# Point mutations in a nanobody against a three-helix bundle dimerization domain

Target sequence: MTAESTASNHVLMPSSDEIRRLEELPDRLAQRFPAISTWTITTIVHEVHHGFDGRPVREFVPLLVERVAARQLVSAVR

Starting nanobody sequence: QWQLVESGGGLVQAGGSLRLSCTASGFTVSDEIMAWYRQTAGNEREWVAFISDNGTIRYAKSVKGRFTISRDNAKNTVYLQMNSLKPEDTAVYYCATVELNEATLNSTLYWGQGTPVTVSS

In silico complex, binder last:
């Protein structure tokens, strides 16, 4: 696997497919967590996604973001 | 230790079918993202399909409609059913998963040893 190692990550764009898949996540998660506002869910998704900036295995990133965000939302409901 | 063992590769005529298996140890396949990749000599590994822990399934464009990924949780095994095989499907097929450290977001990619598939014209 090719590692992405750039000092200019803020100039590089995620692929359009990655962005598209991430845009679908807040609505999907809102259905699972109706007590949490869509604004909060969207914020968490974006913060988690930002944590993967510069990591080399991009095709899994939307799935990993969904997993991490969902686990954070479970913790927020308790 | 996380391990993946592929099997089911072989020689098949174009238009034929094969089912690949990937048996995992050290973790439960339904808890993780499971993927198939393939590689021809001198080229990078090419993603083929994945199934996620929440059941989401995606395919590469070149195999969509011909290949089906599935899992059998009782056997801790993921399958790739390959139908309507073409000579360009000839490759070594690898099962893969990713282990995520949720505190740091560091990930570790695990591969099997591969199972060769040859599709003759």
């Amino acid at each position: 696997m090719t590692a992405e190692s750039t000092a200019s990550n803020h100039v590089l764009m995620p692929s359009s497919d990655e962005i598209r898949r991430l845009e679908e996540l807040p609505d999907r998660l809102a259905q699972r967590f109706p007590a949490i506002s869509t604004w909060t869910i969207t914020t968490i998704v974006h913060e988690v996604h930002h944590g993967f900036d510069g990591r080399p295995v991009r095709e899994f990133v939307p799935l990993l973001v969904e997993r991490v965000a969902a686990r954070q939302l479970v913790s927020a409901v308790r | 230790q996380w391990q993946l063992v592929e099997s089911g590769g072989g020689l098949v005529q174009a238009g034929g079918s094969l089912r690949l298996s990937c048996t995992a140890s050290g973790f439960t396949v339904s808890d993780e993202i499971m993927a198939w990749y393939r590689q021809t000599a001198g080229n990078e590994r090419e993603w083929v399909a994945f199934i996620s822990d929440n059941g989401t399934i995606r395919y590469a464009k070149s195999v969509k409609g011909r290949f089906t990924i599935s899992r059998d949780n009782a056997k801790n095994t993921v399958y790739l059913q390959m139908n309507s095989l073409k000579p360009e499907d000839t490759a070594v097929y690898y099962c893969a998963t990713v282990e995520l450290n949720e505190a740091t977001l560091n990930s570790t990619l695990y591969w099997g040893q591969g199972t060769p598939v040859t599709v003759s014209s």

The target was a three-helix bundle dimerization domain-containing protein from the Terrabacteria group. Its site centred on the hydrophobic helical residues F52, F60, L63 and L64, bordered by R21, R67 and R71 on helices and R55, V57 and E59 in a loop. In the starting complex, the nanobody's CDR1 lay against target F60, L63 and L64, CDR2 mainly against L63, and CDR3 across G51, F52, F60 and L64.

Every structure and binding outcome here was computed, and none was measured. Each mutant was made from the baseline, the best design up to that point, and replaced it only if predicted to bind better. All mutations were in the nanobody.

## F50->W

The F50->W mutant was classified as affinity-neutral in the prediction. In CDR2, F50 rested against target L63. Tryptophan kept that contact and also reached target R21, while nanobody N54 lost its hydrogen bond to target E66. The larger ring apparently fitted without net benefit, so phenylalanine stayed.

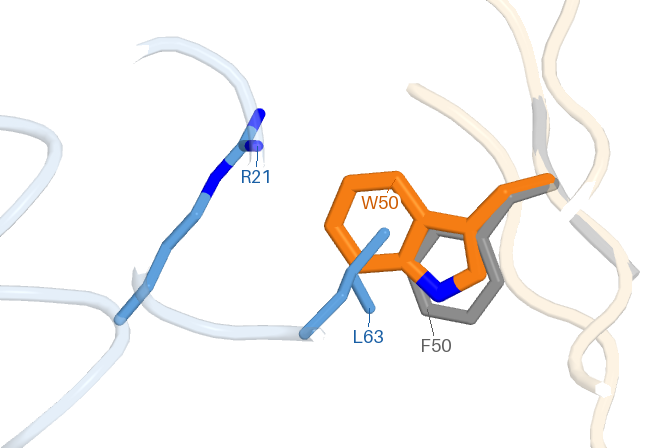
F50->W near target R21 and L63, with the old binder laid onto the new pose; the old side chain is gray, the new one orange and target residues blue. Dashes in these pictures mark polar contacts in a single prediction; the text goes by what most predictions agree on, which may be fewer bonds.

## V98->L

One would expect the V98->L mutant to bind the target more tightly than the baseline. Valine at this CDR3 position touched only target F60, whereas the longer leucine reached L64 as well. That added hydrophobic packing may have outweighed losses elsewhere: the salt bridge from nanobody E32 to target R67, the packing of I33 on target L64, and the hydrogen bond from N54 to target E66. The mutant became the baseline.

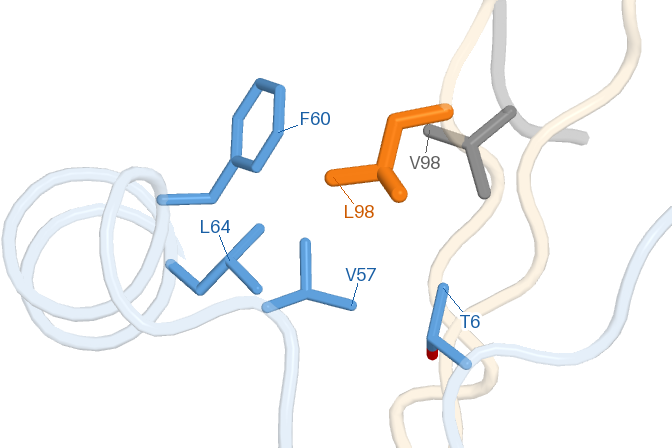
V98->L near target V57, F60 and L64, with the old binder laid onto the new pose.

## L109->R

Modelled against the target, L109->R showed a loss in affinity. L109, in CDR3, had no persistent target contact in this baseline. Arginine formed a salt bridge with target E59, nanobody E32 and I33 recovered their lost contacts, and nanobody L98 reached target V57. These gains did not explain the decline.

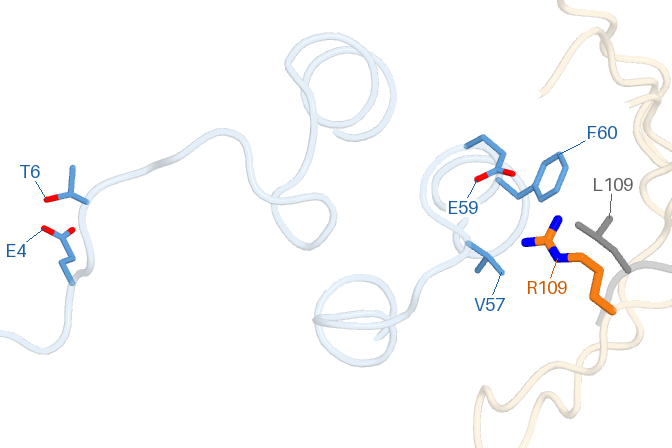
L109->R near target E4, V57, E59 and F60.

## A35->E

Built from the baseline, the A35->E mutant was predicted to be by far the weaker binder. A35, in CDR1, only grazed target F60, and with glutamate the nanobody could not be placed reliably on the target. A longer, charged side chain probably had neither room nor a polar partner beside that aromatic ring.

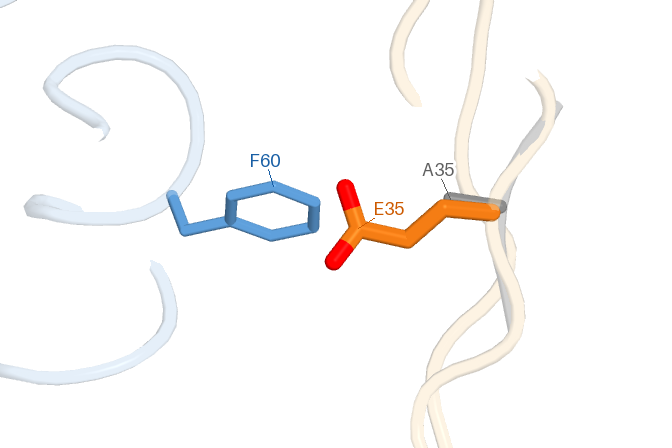
A35->E near target F60, with the mutant laid onto the earlier design's pose.

## R58->Y

With R58->Y, predicted binding went down. R58, in CDR2, lay against target R21, close to the like charges of both R21 and R28. Tyrosine removed that apparent repulsion, packed against target R21 and L63, and hydrogen-bonded to R28. Nanobody I33, Y37 and F50 also gained packing, so the contacts offered no clear reason for the loss.

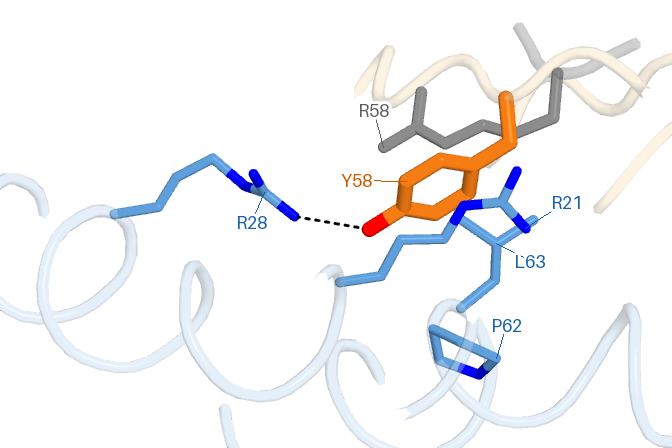
R58->Y near target R21, R28 and L63.

## L109->A

Per the model, binding after L109->A moved downward from the baseline. Neither residue held a lasting target contact. Nanobody L98, however, lost its contact with target L64, although nanobody E32, I33 and F50 made new ones. Leucine may have helped indirectly, by supporting the shape of CDR3.

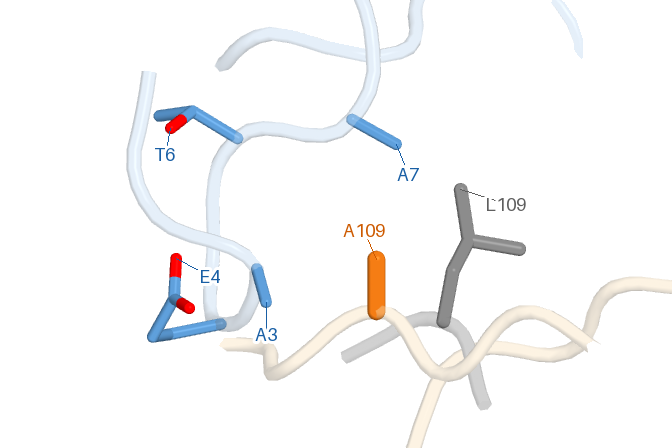
L109->A near target A3, E4, T6 and A7.

## R58->D

The computed classification of R58->D was affinity-reducing. Aspartate replaced the packing and like-charge approach to target R21 with a salt bridge, and nanobody Y37 gained contact with target F60. Charge complementarity was not enough, and the basis of arginine's advantage remained unclear.

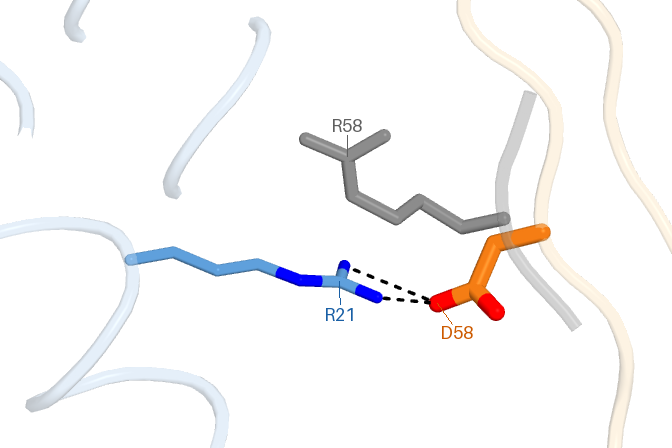
R58->D beside target R21.

## Y110->L

The Y110->L mutant was expected to bind far more weakly than the baseline. Y110, in CDR3, had no consistent target contact at this stage, yet replacing it left no reliable model of the complex. Direct contacts could not account for this; the ring may have helped hold the loop in position.

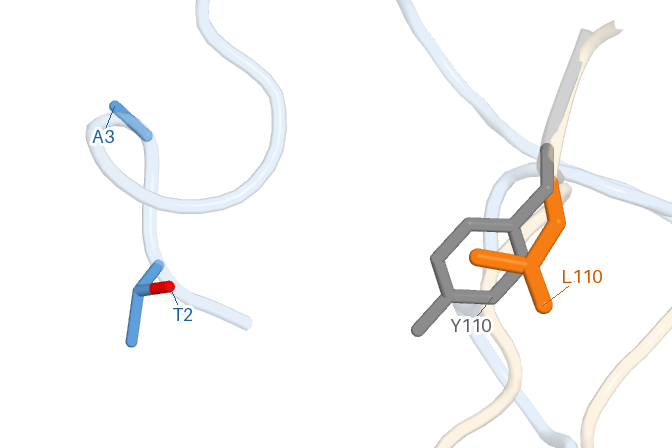
Y110->L near target T2 and A3.

## L100->F

Modelled against the target, L100->F gave a large gain in affinity. Leucine at this CDR3 position touched target F52 and L64. Phenylalanine kept both and extended to V68, suggesting that its broad ring filled the hydrophobic patch more completely. Nanobody Y37, T56 and L109 also gained packing against target E59, L63 and F60, respectively. This mutant, which retained L98, became the baseline.

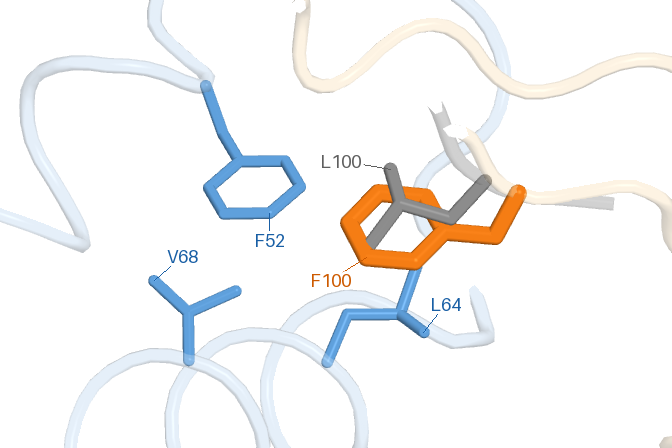
L100->F among target F52, L64 and V68.

## F100->V

The F100->V mutant, built from the new baseline, was computed to be much the weaker binder. Valine kept contact with target L64 but lost F52 and V68. The short, branched side chain presumably left much of the patch uncovered, consistent with a need for reach at this position.

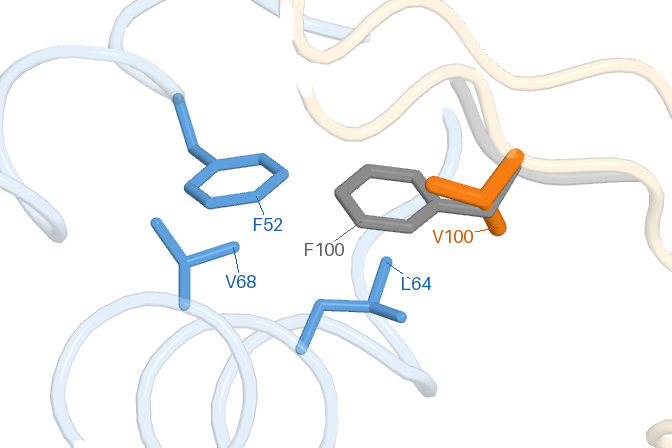
F100->V among target F52, L64 and V68.

## L109->K

Predicted binding went down with L109->K. In this baseline, L109 lay against target V57 and F60 and shared a backbone hydrogen bond with target E4. Lysine kept only the V57 contact and added a salt bridge to target E59. As with arginine, the ion pair seemed a poor substitute for leucine.

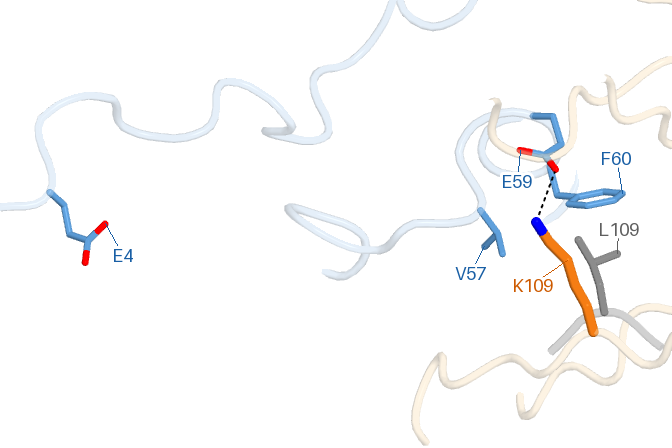
L109->K near target E4, V57, E59 and F60.

## F100->Y

According to the model, F100->Y moved binding downward. Tyrosine still met target F52 and L64 but no longer touched V68. Nanobody E102 and L109 also lost packing against target R67 and V57, respectively. The added hydroxyl may have been awkward to accommodate in a nonpolar patch.

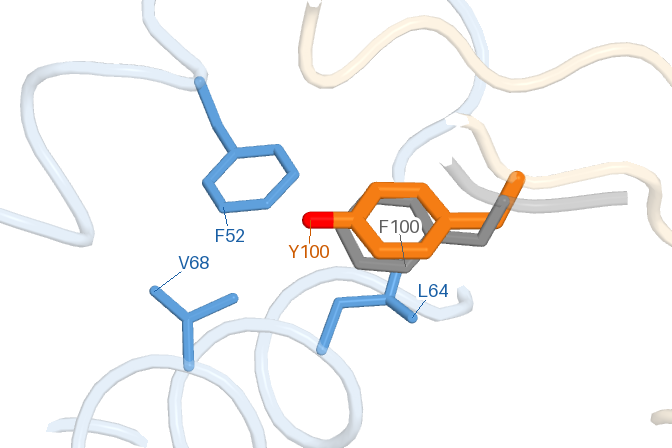
F100->Y among target F52, L64 and V68.

## F50->L

The prediction classed F50->L as affinity-reducing. F50 by now touched both target F60 and L63, whereas leucine touched only F60. Since tryptophan had kept L63 and been tolerated, an aromatic ring's reach toward that residue appeared useful.

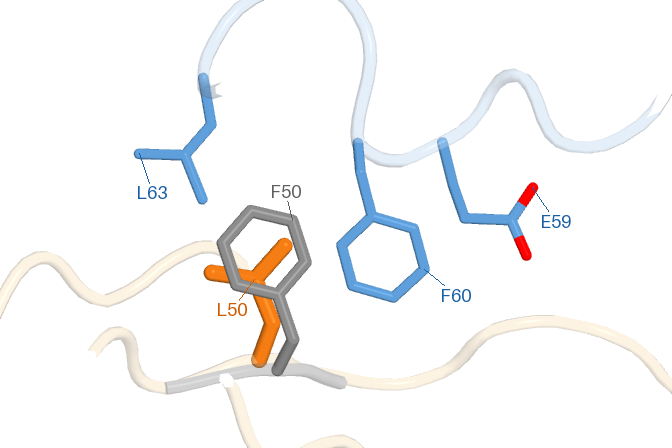
F50->L near target E59, F60 and L63.

## L109->F

One would expect L109->F to bind far more weakly than the baseline. Phenylalanine preserved the packing against target V57 and F60 but lost the backbone hydrogen bond with E4. Nanobody Y37 and T56 also lost their packing against target E59 and L63. Hydrophobicity alone did not suffice, perhaps because the bulkier ring displaced the backbone.

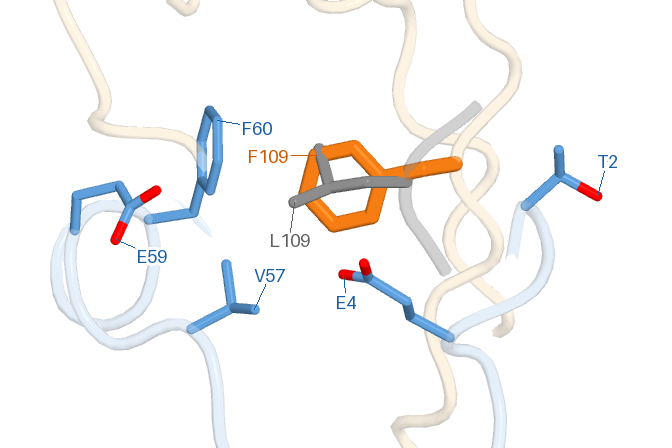
L109->F near target E4, V57, E59 and F60.

## L105->D

Assessed against the target, L105->D showed a large loss in predicted affinity. L105, in CDR3, covered target G51 and F52. Aspartate kept the backbone hydrogen bond to target R55 and formed a salt bridge with R71, but gave up that packing, and nanobody E102 stopped touching target R67. The new charge pair probably could not repay the lost hydrophobic burial.

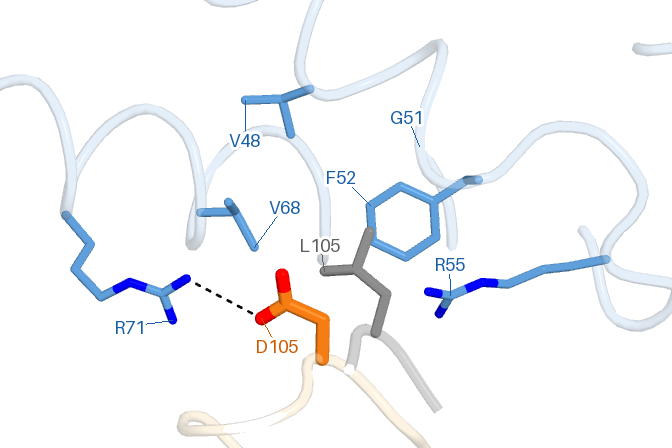
L105->D near target G51, F52, R55 and R71.

## N106->D

Made from the same baseline, N106->D was predicted to be neither a stronger nor a weaker binder. This CDR3 residue exchanged a hydrogen bond to target R55 for a salt bridge with it. The cost of desolvating a charge may have cancelled the added attraction. Asparagine was kept.

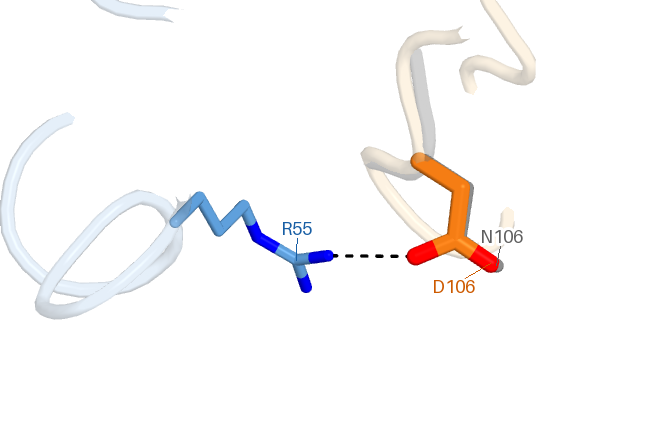
N106->D beside target R55.

## F27->Y

With F27->Y, modelled binding stayed about level. F27, in CDR1, merely brushed target M1, and tyrosine made no sustained contact. The position seemed too peripheral for a hydroxyl to matter, and the baseline was unchanged.

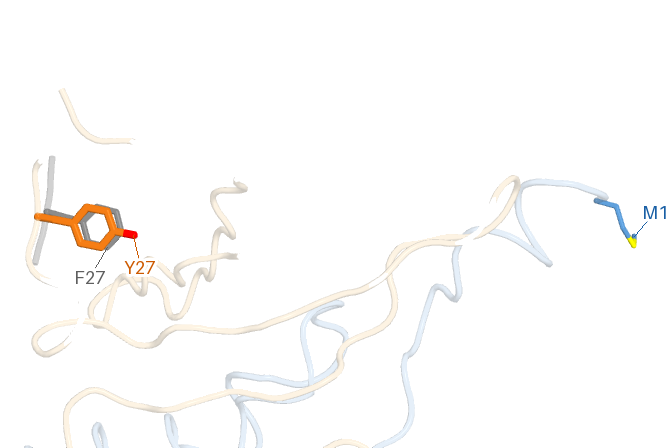
F27->Y near target M1.

## L98->I

Per the model, binding after L98->I moved downward. Both isomers touched only target F60 in this background. Elsewhere, nanobody E102 shifted its packing from target R67 to V68 and R71, while nanobody T56 and L109 lost target L63 and V57. Isoleucine, like the original valine, branches next to the backbone, a shape that may have suited CDR3 less well.

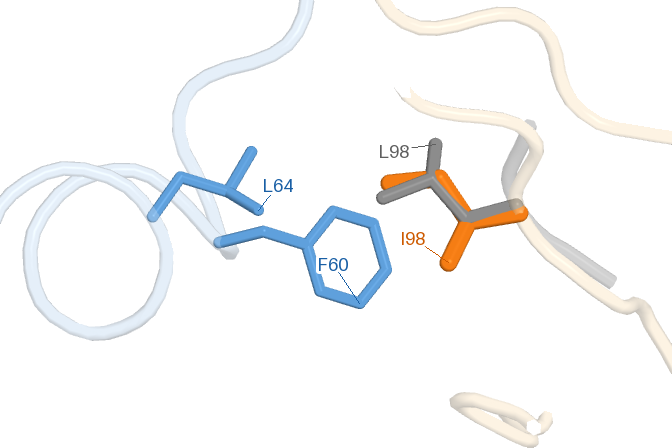
L98->I near target F60 and L64.

## F50->I

The computed classification of F50->I was affinity-reducing. Isoleucine kept target F60 and touched E59 but lost L63, and nanobody L109 parted from target V57. As with leucine, the smaller aliphatic side chain apparently could not span the surface covered by a ring.

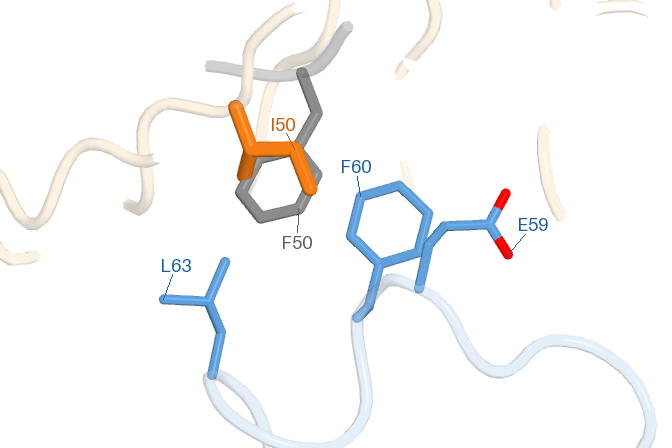
F50->I near target E59, F60 and L63.

## V98->L + L100->F

The best design carried V98->L + L100->F. It was predicted to bind far better than the starting nanobody, and its interface was modelled with confidence.

Final nanobody sequence: QWQLVESGGGLVQAGGSLRLSCTASGFTVSDEIMAWYRQTAGNEREWVAFISDNGTIRYAKSVKGRFTISRDNAKNTVYLQMNSLKPEDTAVYYCATLEFNEATLNSTLYWGQGTPVTVSS

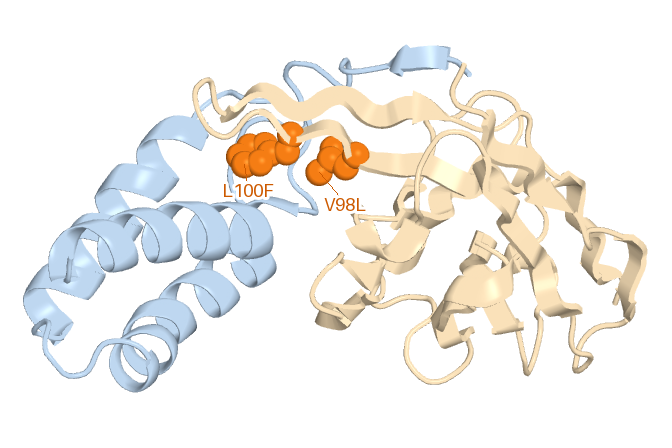
The final complex, with the target pale blue, the nanobody pale orange and the side chains from V98->L + L100->F as orange spheres.

## What the target wants from a binder

The predictions favored closely fitted hydrophobic side chains over the target's helices, chiefly from CDR3. Nanobody position 100 did best with phenylalanine spanning target F52, L64 and V68. Leucine was preferred at 98 against target F60, at 105 over target G51 and F52, and at 109 beside target V57 and F60. Position 50 favored an aromatic ring reaching target L63.

At the rim, nanobody D53 and E102 paired with target R67 and R71, though neither was varied, and either asparagine or aspartate at 106 served target R55. The predictions also favored keeping nanobody A35, R58 and Y110, the last two for reasons the contacts left unclear.

The changes to avoid in the nanobody were acidic residues at 35 or 105, branching next to the backbone at 98, smaller aliphatic residues at 50 or 100, a ring hydroxyl at 100, and a smaller, aromatic or positively charged residue at 109. No mutation that gave the altered residue a salt bridge improved predicted binding; the gains came with nonpolar side chains of suitable reach and shape.